# Substitutions in a minibinder against a bacterial DUF59 domain-containing protein

Target, a DUF59 domain-containing protein: MDASREESPSPPPPDSALAAAPNPGAAPAPAGGPTAPTEQQVWEVLRTCYDPEIPVNIVDLGLVYDIDLRGSTVNLKMTLTAPGCHLGGQIAGDVQTKILSLDGIEEANVELVWDPPWHPSMISAAGKKILGLE

Starting minibinder: DEEEIYKLAYEILKKLSERYPGGSKRMESLADFFLQIFEEQREKGKSREEIIEKLEKLAEKFFKRQ

Backbone model:
């Protein structure tokens, strides 16, 4: 009987970058395929995505609500600063394209969500500095 | 009273957007963002004068770069 089932972490618990602590018994999953993507790489790519009207990346604007990386698939929940913004589909498409540029990502699903509604308090300290709001 | 503050903020932003080329079109797409900033600053207890100054500086950053 193969013991590999016992070593696989359960899918629901955060077993990746959320805990931040490296697992000393786990090989760093450096190459599950040609290059295994990491959640950190997804965050880094998202920091290169900008709102076309607001000169701050979407991470520092507080628009990214959830990242779920499963193998070669990224499921992203994000919002916009205003519901019904006519640029929402464009922003989501640009984000999807950038995530798909990562080695090892075969599918990227970007879902626009409206709950909770975005609020300026979600802007990071770095975002507020860029906007001059400190 | 909240509606009156929103109307004031909107009029200020509209006047500022008119100072810069293309600013009026961008104002329409950014109005909700700017008004939410105004309301957050008001909830933090900033005076009207402080909020107007911040909004003017923010609008300059958004519109001058066009």
């Amino acid at each position: 009987m193969d013991a590999s089932r016992e070593e696989s972490p359960s899918p629901p618990p955060p077993d990746s970058a959320l805990a931040a602590a490296p697992n000393p018994g786990a090989a760093p999953a450096p190459a599950g395929g040609p290059t295994a993507p990491t959640e950190q790489q997804v965050w880094e790519v998202l920091r290169t995505c900008y709102d076309p009207e607001i000169p701050v990346n979407i991470v520092d604007l507080g628009l990214v609500y959830d990242i779920d990386l499963r193998g070669s698939t990224v499921n992203l929940k994000m919002t916009l600063t205003a519901p019904g913004c006519h640029l929402g589909g464009q922003i989501a498409g640009d984000v999807q394209t950038k995530i798909l540029s990562l080695d090892g990502i075969e599918e990227a699903n970007v879902e626009l969500v409206w709950d909770p509604p975005w609020h300026p308090s979600m802007i990071s300290a770095a975002g507020k500095k860029i906007l001059g709001l400190e | 009273d909240e509606e009156e503050i929103y109307k004031l903020a909107y009029e200020i932003l509209k006047k500022l957007s008119e100072r810069y080329p293309g600013g009026s079109k961008r104002m329409e797409s950014l109005a909700d963002f700017f008004l939410q900033i105004f309301e957050e600053q008001r909830e933090k207890g900033k005076s009207r004068e402080e909020i107007i100054e911040k909004l003017e500086k923010l609008a300059e950053k958004f519109f001058k770069r066009q």

All structures and changes in binding described here are computed predictions, and none is confirmed by measurement.

## S29N+F33V

If S29N+F33V is tested, it is expected to come out behind the starting design. Both positions lie on binder helix 2, where S29 only grazes target E53 but F33 rests against target I54, T81 and W118. Valine is much shorter and less favorable in a helix, so it plausibly leaves this largely nonpolar patch uncovered. The design has no reliable bound model to check that against, and the starting design remains the current lead.

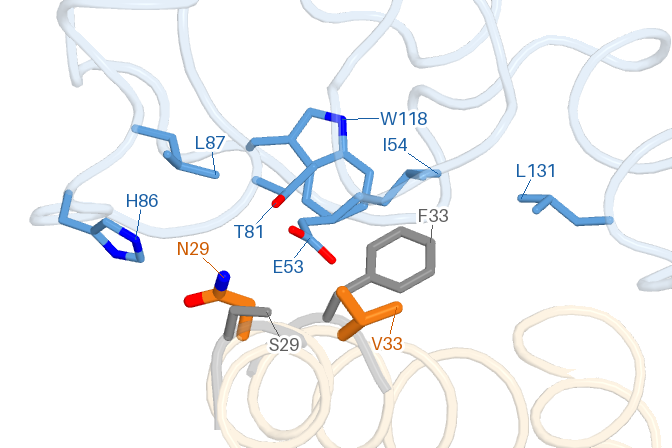
S29N+F33V laid onto the earlier pose near target E53, I54, T81 and W118, with old side chains gray, new ones orange and target residues blue. Only one of the repeated predictions is pictured each time, with dashes for its possible hydrogen bonds; the description keeps to bonds found in a majority of the models.

## F33P+R65A

With F33P+R65A, affinity for the target is predicted to decrease. Binder R65, in a loop, has only a marginal contact with target P55, making F33P the likelier cause. Proline removes the aromatic ring and lacks the backbone NH needed for a helical hydrogen bond, so it may also distort helix 2. The new contacts are uncertain, and the pair is dropped.

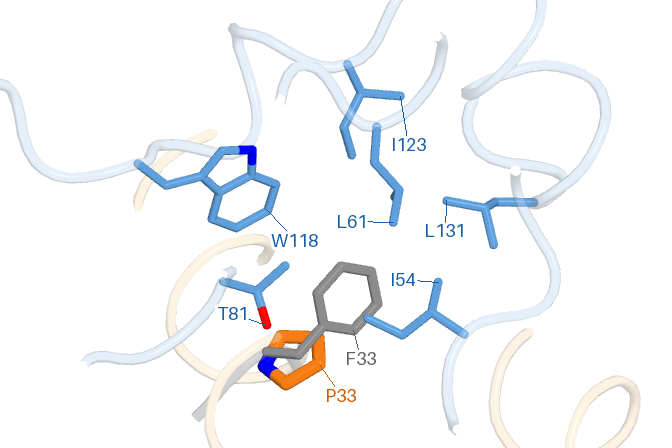
F33P superimposed on the earlier pose, with target I54, T81 and W118.

## L30W+Q41E

With L30W+Q41E, the binder is expected to bind the target less avidly. On helix 2 of the current lead, L30 lies against target E53 and Q41 brushes target L133. Tryptophan may be too bulky for the first site, while glutamate brings a charge near a nonpolar side chain at the second. No dependable pose distinguishes these explanations, and neither substitution is kept.

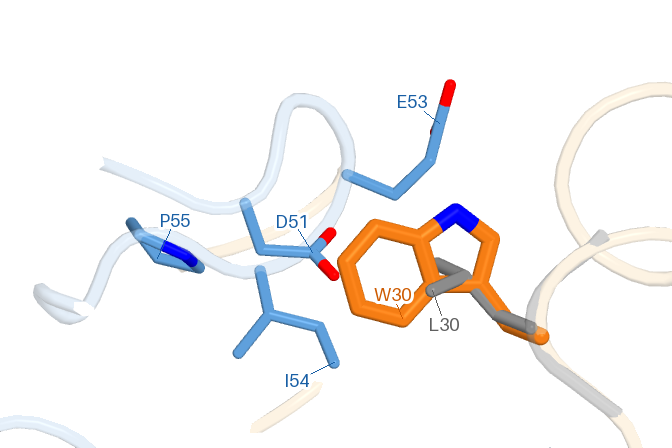
L30W laid onto the earlier pose beside target D51, E53, I54 and P55.

## L30K+I37V

After L30K+I37V, the binder is predicted to hold the target more loosely than the current lead does. Lysine could in principle pair with target E53, but it gives up leucine's branched nonpolar surface. Valine shortens binder I37, which reaches from helix 2 to target P120 and L133. Poorer packing at either site is plausible, though the complex cannot be placed reliably. The pair is set aside.

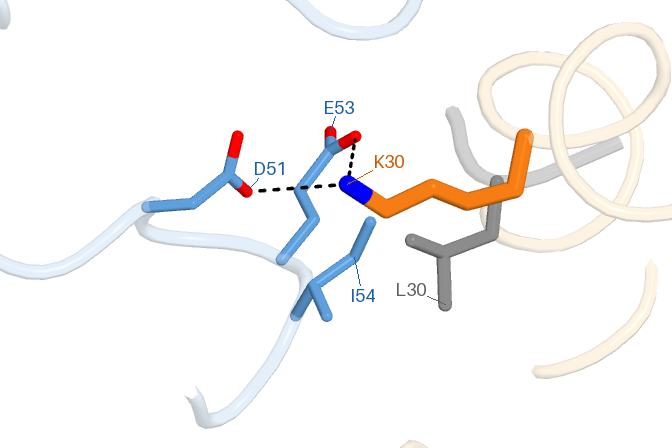
L30K beside target D51, E53 and I54.

## R26F+F33W

The R26F+F33W design has lower predicted affinity than the current lead. Binder R26, on helix 2, forms a salt bridge with target E53 and a hydrogen bond to its backbone, and a phenylalanine side chain can do neither. Tryptophan keeps binder position 33 aromatic but may be too large there. The bound arrangement is unresolved, and the current lead stands.

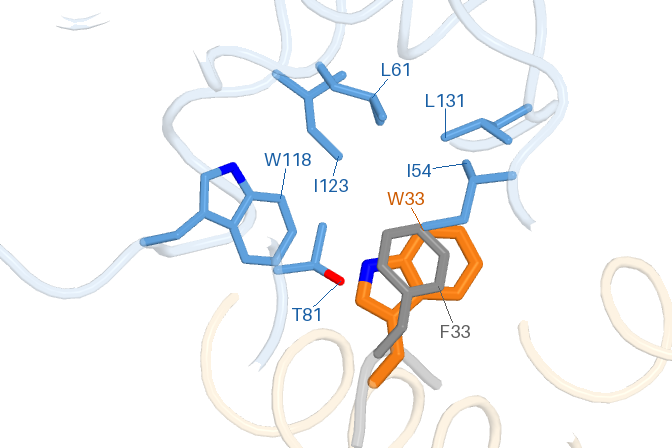
F33W superimposed on the earlier pose among target I54, T81, W118 and L131.

## R26Y

If R26Y is tested alone, it is expected to fall behind the current lead. Tyrosine can donate a hydrogen bond but has no positive charge to offer target E53. Although its own contacts cannot be assigned with confidence, this single substitution suggests that arginine's charge and flexible reach suit the site better than a ring. R26 is retained.

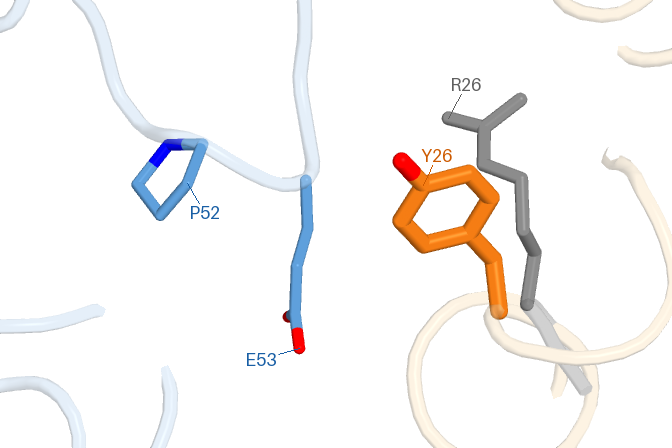
R26Y beside target P52 and E53.

## F33Y+K61S

With F33Y+K61S, affinity is predicted to fall. Binder K61, on helix 3, hydrogen-bonds to the backbone of target I130 and lies along target L131, and serine is probably too short to cover that surface. Tyrosine adds a hydroxyl at binder position 33, which could be costly to bury without a partner. No trustworthy pose settles the question, and both substitutions are discarded.

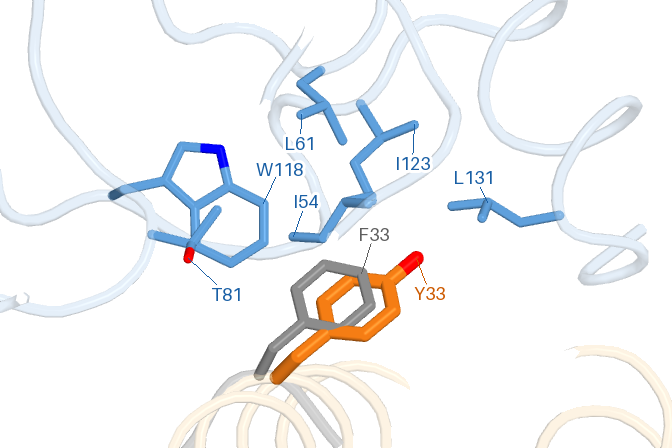
F33Y laid onto the earlier pose near target I54, T81, W118 and I123.

## S29R+E40Y

With S29R+E40Y, the binder is expected to bind the target more avidly. Where serine scarcely reached target E53, binder R29 lies against it and forms a salt bridge.

Farther along helix 2, Y40 gives up the glutamate's salt bridge with target K128 and its hydrogen bond to the backbone of target S121. It packs against both residues instead, while keeping contact with target H119 and P120. A broad ring may suit this surface better than a carboxylate, which is costly to strip of water. Binder K54 also gains a hydrogen bond to the backbone of target G132. This design does not separate the two contributions, and both substitutions enter the current lead.

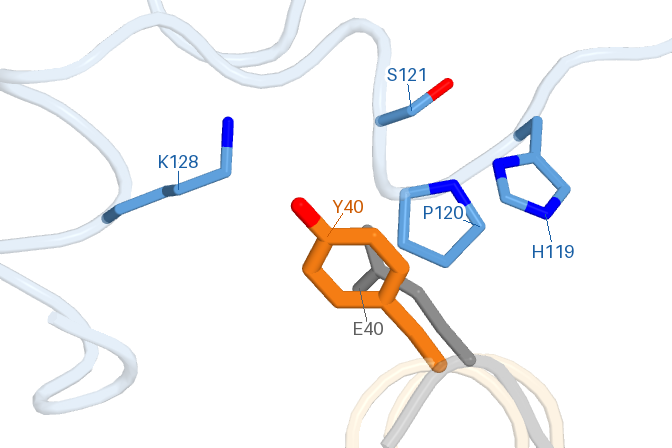
E40Y with target H119, P120, S121 and K128.

## Y10R+F62I

After Y10R+F62I, the binder is predicted to hold the target more tightly than the current lead does. Position 10, on binder helix 1, has no persistent target contact before or after. On helix 3, F62 rests against target E53, I54, P55 and L131, whereas I62 only skims E53, I54 and P55. Binder Q36 also loses its hydrogen bond to the backbone of target T81. These contacts do not explain the gain, but the pair is carried forward.

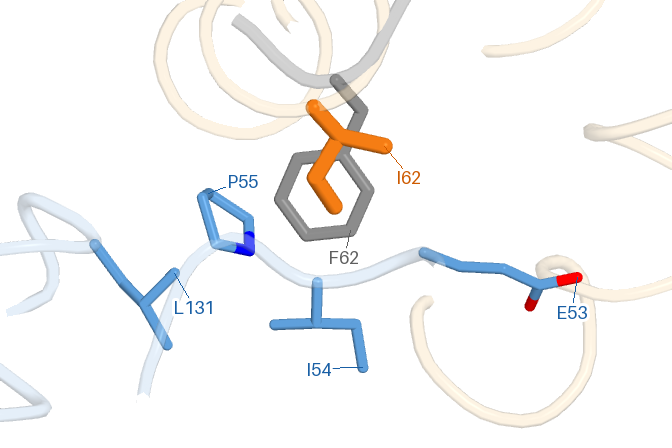
F62I near target E53, I54, P55 and L131.

## R26I+F33L

The R26I+F33L design has reduced predicted affinity relative to the current lead. Binder L33 still meets target I54 and W118 but no longer reaches T81, suggesting that leucine fills the patch less completely than phenylalanine. Binder I26 packs against target E53, which R26 only grazes in the current lead's model, but it cannot complement the charge.

Elsewhere, binder I62 gains packing against target E53 as binder L30 loses it, and binder Q36 comes away from target W118. The decline cannot be assigned to one substitution, and neither is kept.

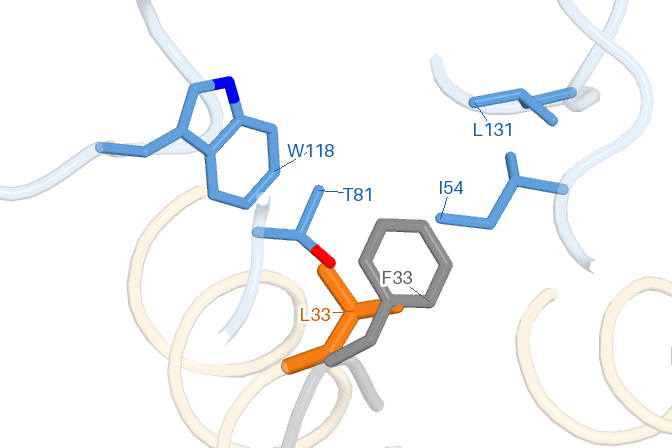
F33L among target I54, T81, W118 and L131.

## K54I

If K54I is tested, it is expected to come out ahead of the current lead. Binder K54, on helix 3, now lies against target L133, while its replacement makes only light contact with target G132 and L133. Added packing therefore does not account for the gain. Removing a charge beside a nonpolar stretch of the target may help, though this is an inference. The design becomes the current lead.

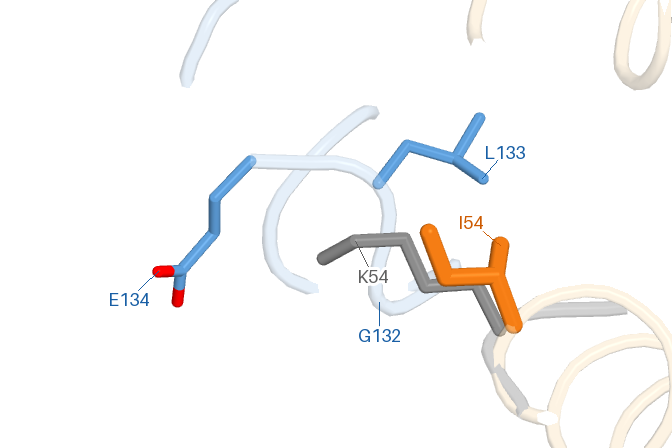
K54I beside target G132, L133 and E134.

## I12V+R29S

With I12V+R29S, affinity is predicted to stay about the same. Binder position 12, on helix 1, makes no lasting target contact as either residue. Restoring serine at binder position 29 reduces the salt bridge with target E53 to a glancing contact. That bridge thus appears dispensable here, which points indirectly to E40Y as the more useful half of S29R+E40Y. The current lead keeps I12 and R29.

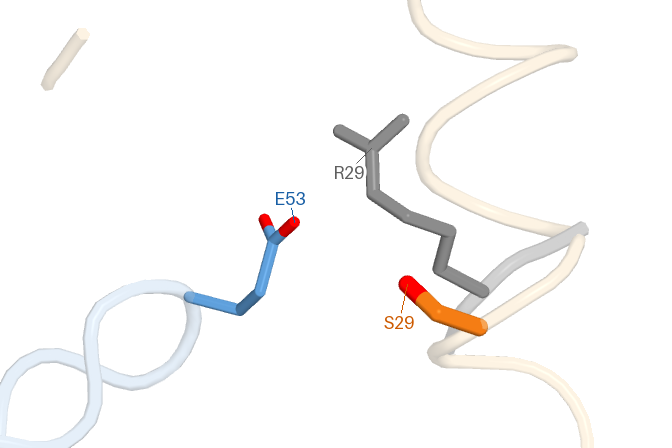
R29S beside target E53.

## R29H+Y40R

With R29H+Y40R, the binder is expected to bind the target far less avidly. Binder H29 loses the salt bridge and only brushes target E53, A82 and C85. Binder R40 retains target P120 but loses the tyrosine's packing against H119, S121 and K128, and its charge may be unwelcome near that lysine. Because the design with R29S tolerates losing the bridge, Y40R is the likelier source of this large decline, although a cost specific to histidine is not excluded. The pair is rejected.

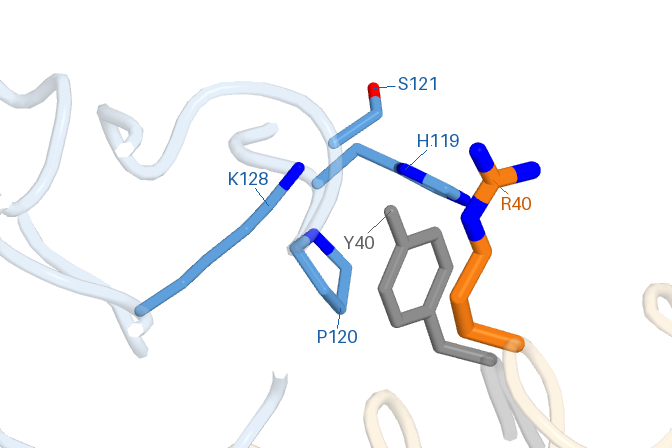
Y40R with target H119, P120, S121 and K128.

## I5V+K61I

After I5V+K61I, the binder is predicted to grip the target more tightly than the current lead does. Binder I61 gives up the lysine's packing and backbone hydrogen bond with target I130 but stays against target L131, a natural partner for a branched nonpolar side chain. Binder R26 also regains its hydrogen bond to the backbone of target E53. Position 5, on binder helix 1, has no stable target contact, though an indirect effect remains possible. Both substitutions join the current lead.

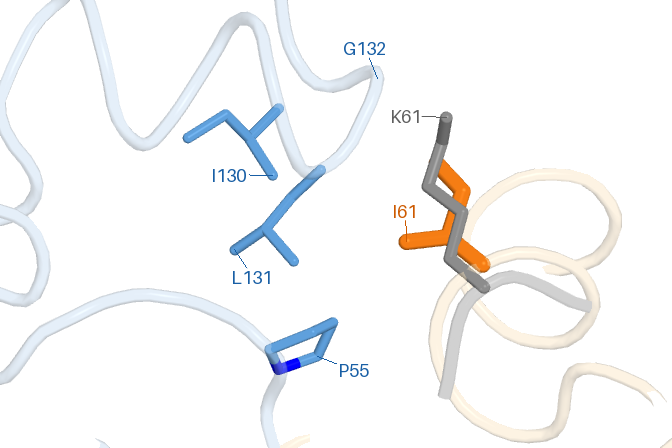
K61I near target P55, I130, L131 and G132.

## Q36L+Q41L

The Q36L+Q41L design roughly matches the current lead in predicted affinity. On binder helix 2, L36 lies against target W118 and P120 just as glutamine does, while L41 loses a faint contact with target L133. Binder I61 gains packing against target P55, and binder R26 loses its hydrogen bond to the backbone of target E53. The added hydrophobicity brings no evident net benefit, and the current lead is unchanged.

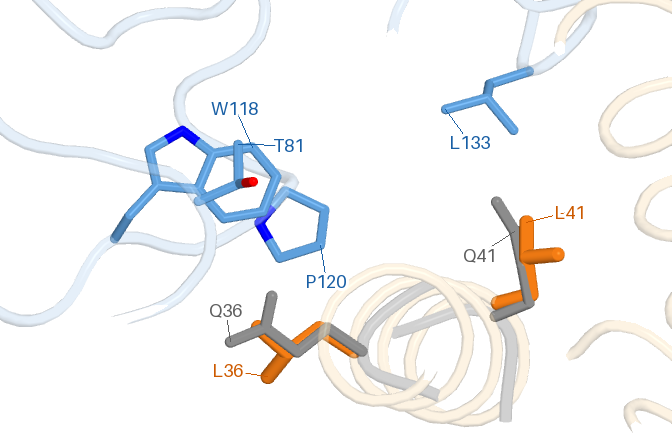
Q36L+Q41L with target T81, W118, P120 and L133.

## R19K

If R19K is tested, it is expected to come out level with the current lead. The substitution preserves a positive charge on binder helix 1, where neither side chain engages the target consistently. The hydrogen bond from binder R26 to the backbone of target E53 disappears again, suggesting that this bond alone matters little. R19 stays.

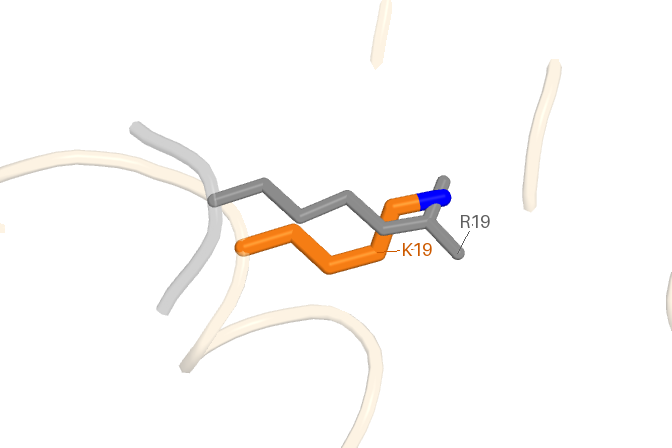
R19K, with no target residue close enough to be drawn.

## Q36L+R65N

With Q36L+R65N, affinity is predicted to remain essentially unchanged. Binder L36 again reproduces glutamine's packing against target W118 and P120, and binder loop position 65 has no sustained target contact before or after. Both designs containing Q36L thus suggest that either side chain covers this surface adequately. Neither substitution is adopted.

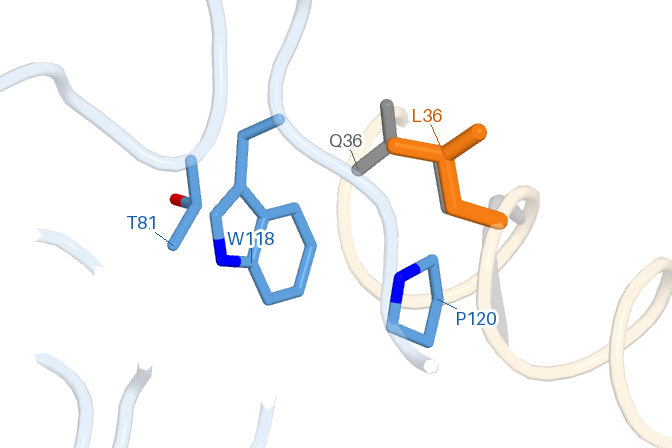
Q36L beside target T81, W118 and P120.

## I5V+Y10R+S29R+E40Y+K54I+K61I+F62I

The best design overall is the one reached with I5V+K61I, which also carries S29R+E40Y, Y10R+F62I and K54I. It is predicted to bind far better than the starting design, and its interface is modelled with confidence.

Final minibinder: DEEEVYKLAREILKKLSERYPGGSKRMERLADFFLQIFEYQREKGKSREEIIEILEKLAEIIFKRQ

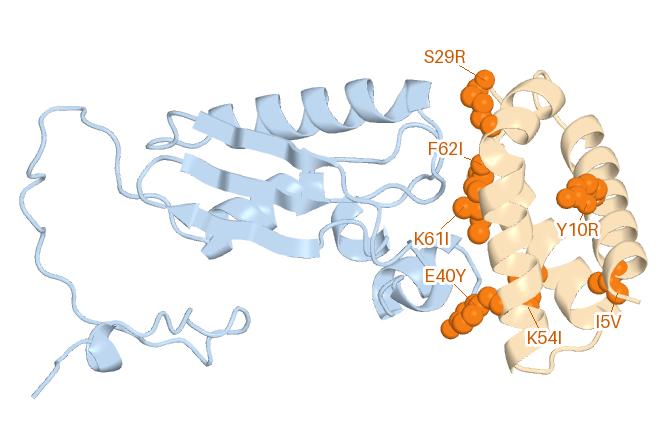
The whole final complex, with the target pale blue, the binder pale orange and side chains that differ from the start as orange spheres.

The predictions favor an interface carried mainly by binder helix 2, with phenylalanine at position 33 against target I54, T81 and W118, and tyrosine at position 40 across target H119, P120, S121 and K128. Around these rings, aliphatic side chains appear well suited: binder L30 meets target E53 and I54, and binder I37 meets target P120 and L133. Arginine is preferred at binder position 26, opposite target E53, whereas a second arginine at 29 seems optional. Binder position 36 accepts glutamine or leucine.

Binder helix 3 supplies a mostly nonpolar flank, with L58 and I61 against target L131 and K57 against target G132. Isoleucine is favored over lysine at binder position 54. The isoleucines at binder positions 61 and 62 are supported only as members of pairs.

The predictions disfavor replacing binder R26 with an aromatic or aliphatic residue, exchanging F33 for valine, proline, leucine, tryptophan or tyrosine, placing tryptophan or lysine at 30, and especially combining R29H with Y40R. Apart from R26Y, these warnings all come from paired substitutions. Overall, the models favor preserving well-fitted packing at binder positions 33 and 40 over keeping every hydrogen bond and salt bridge.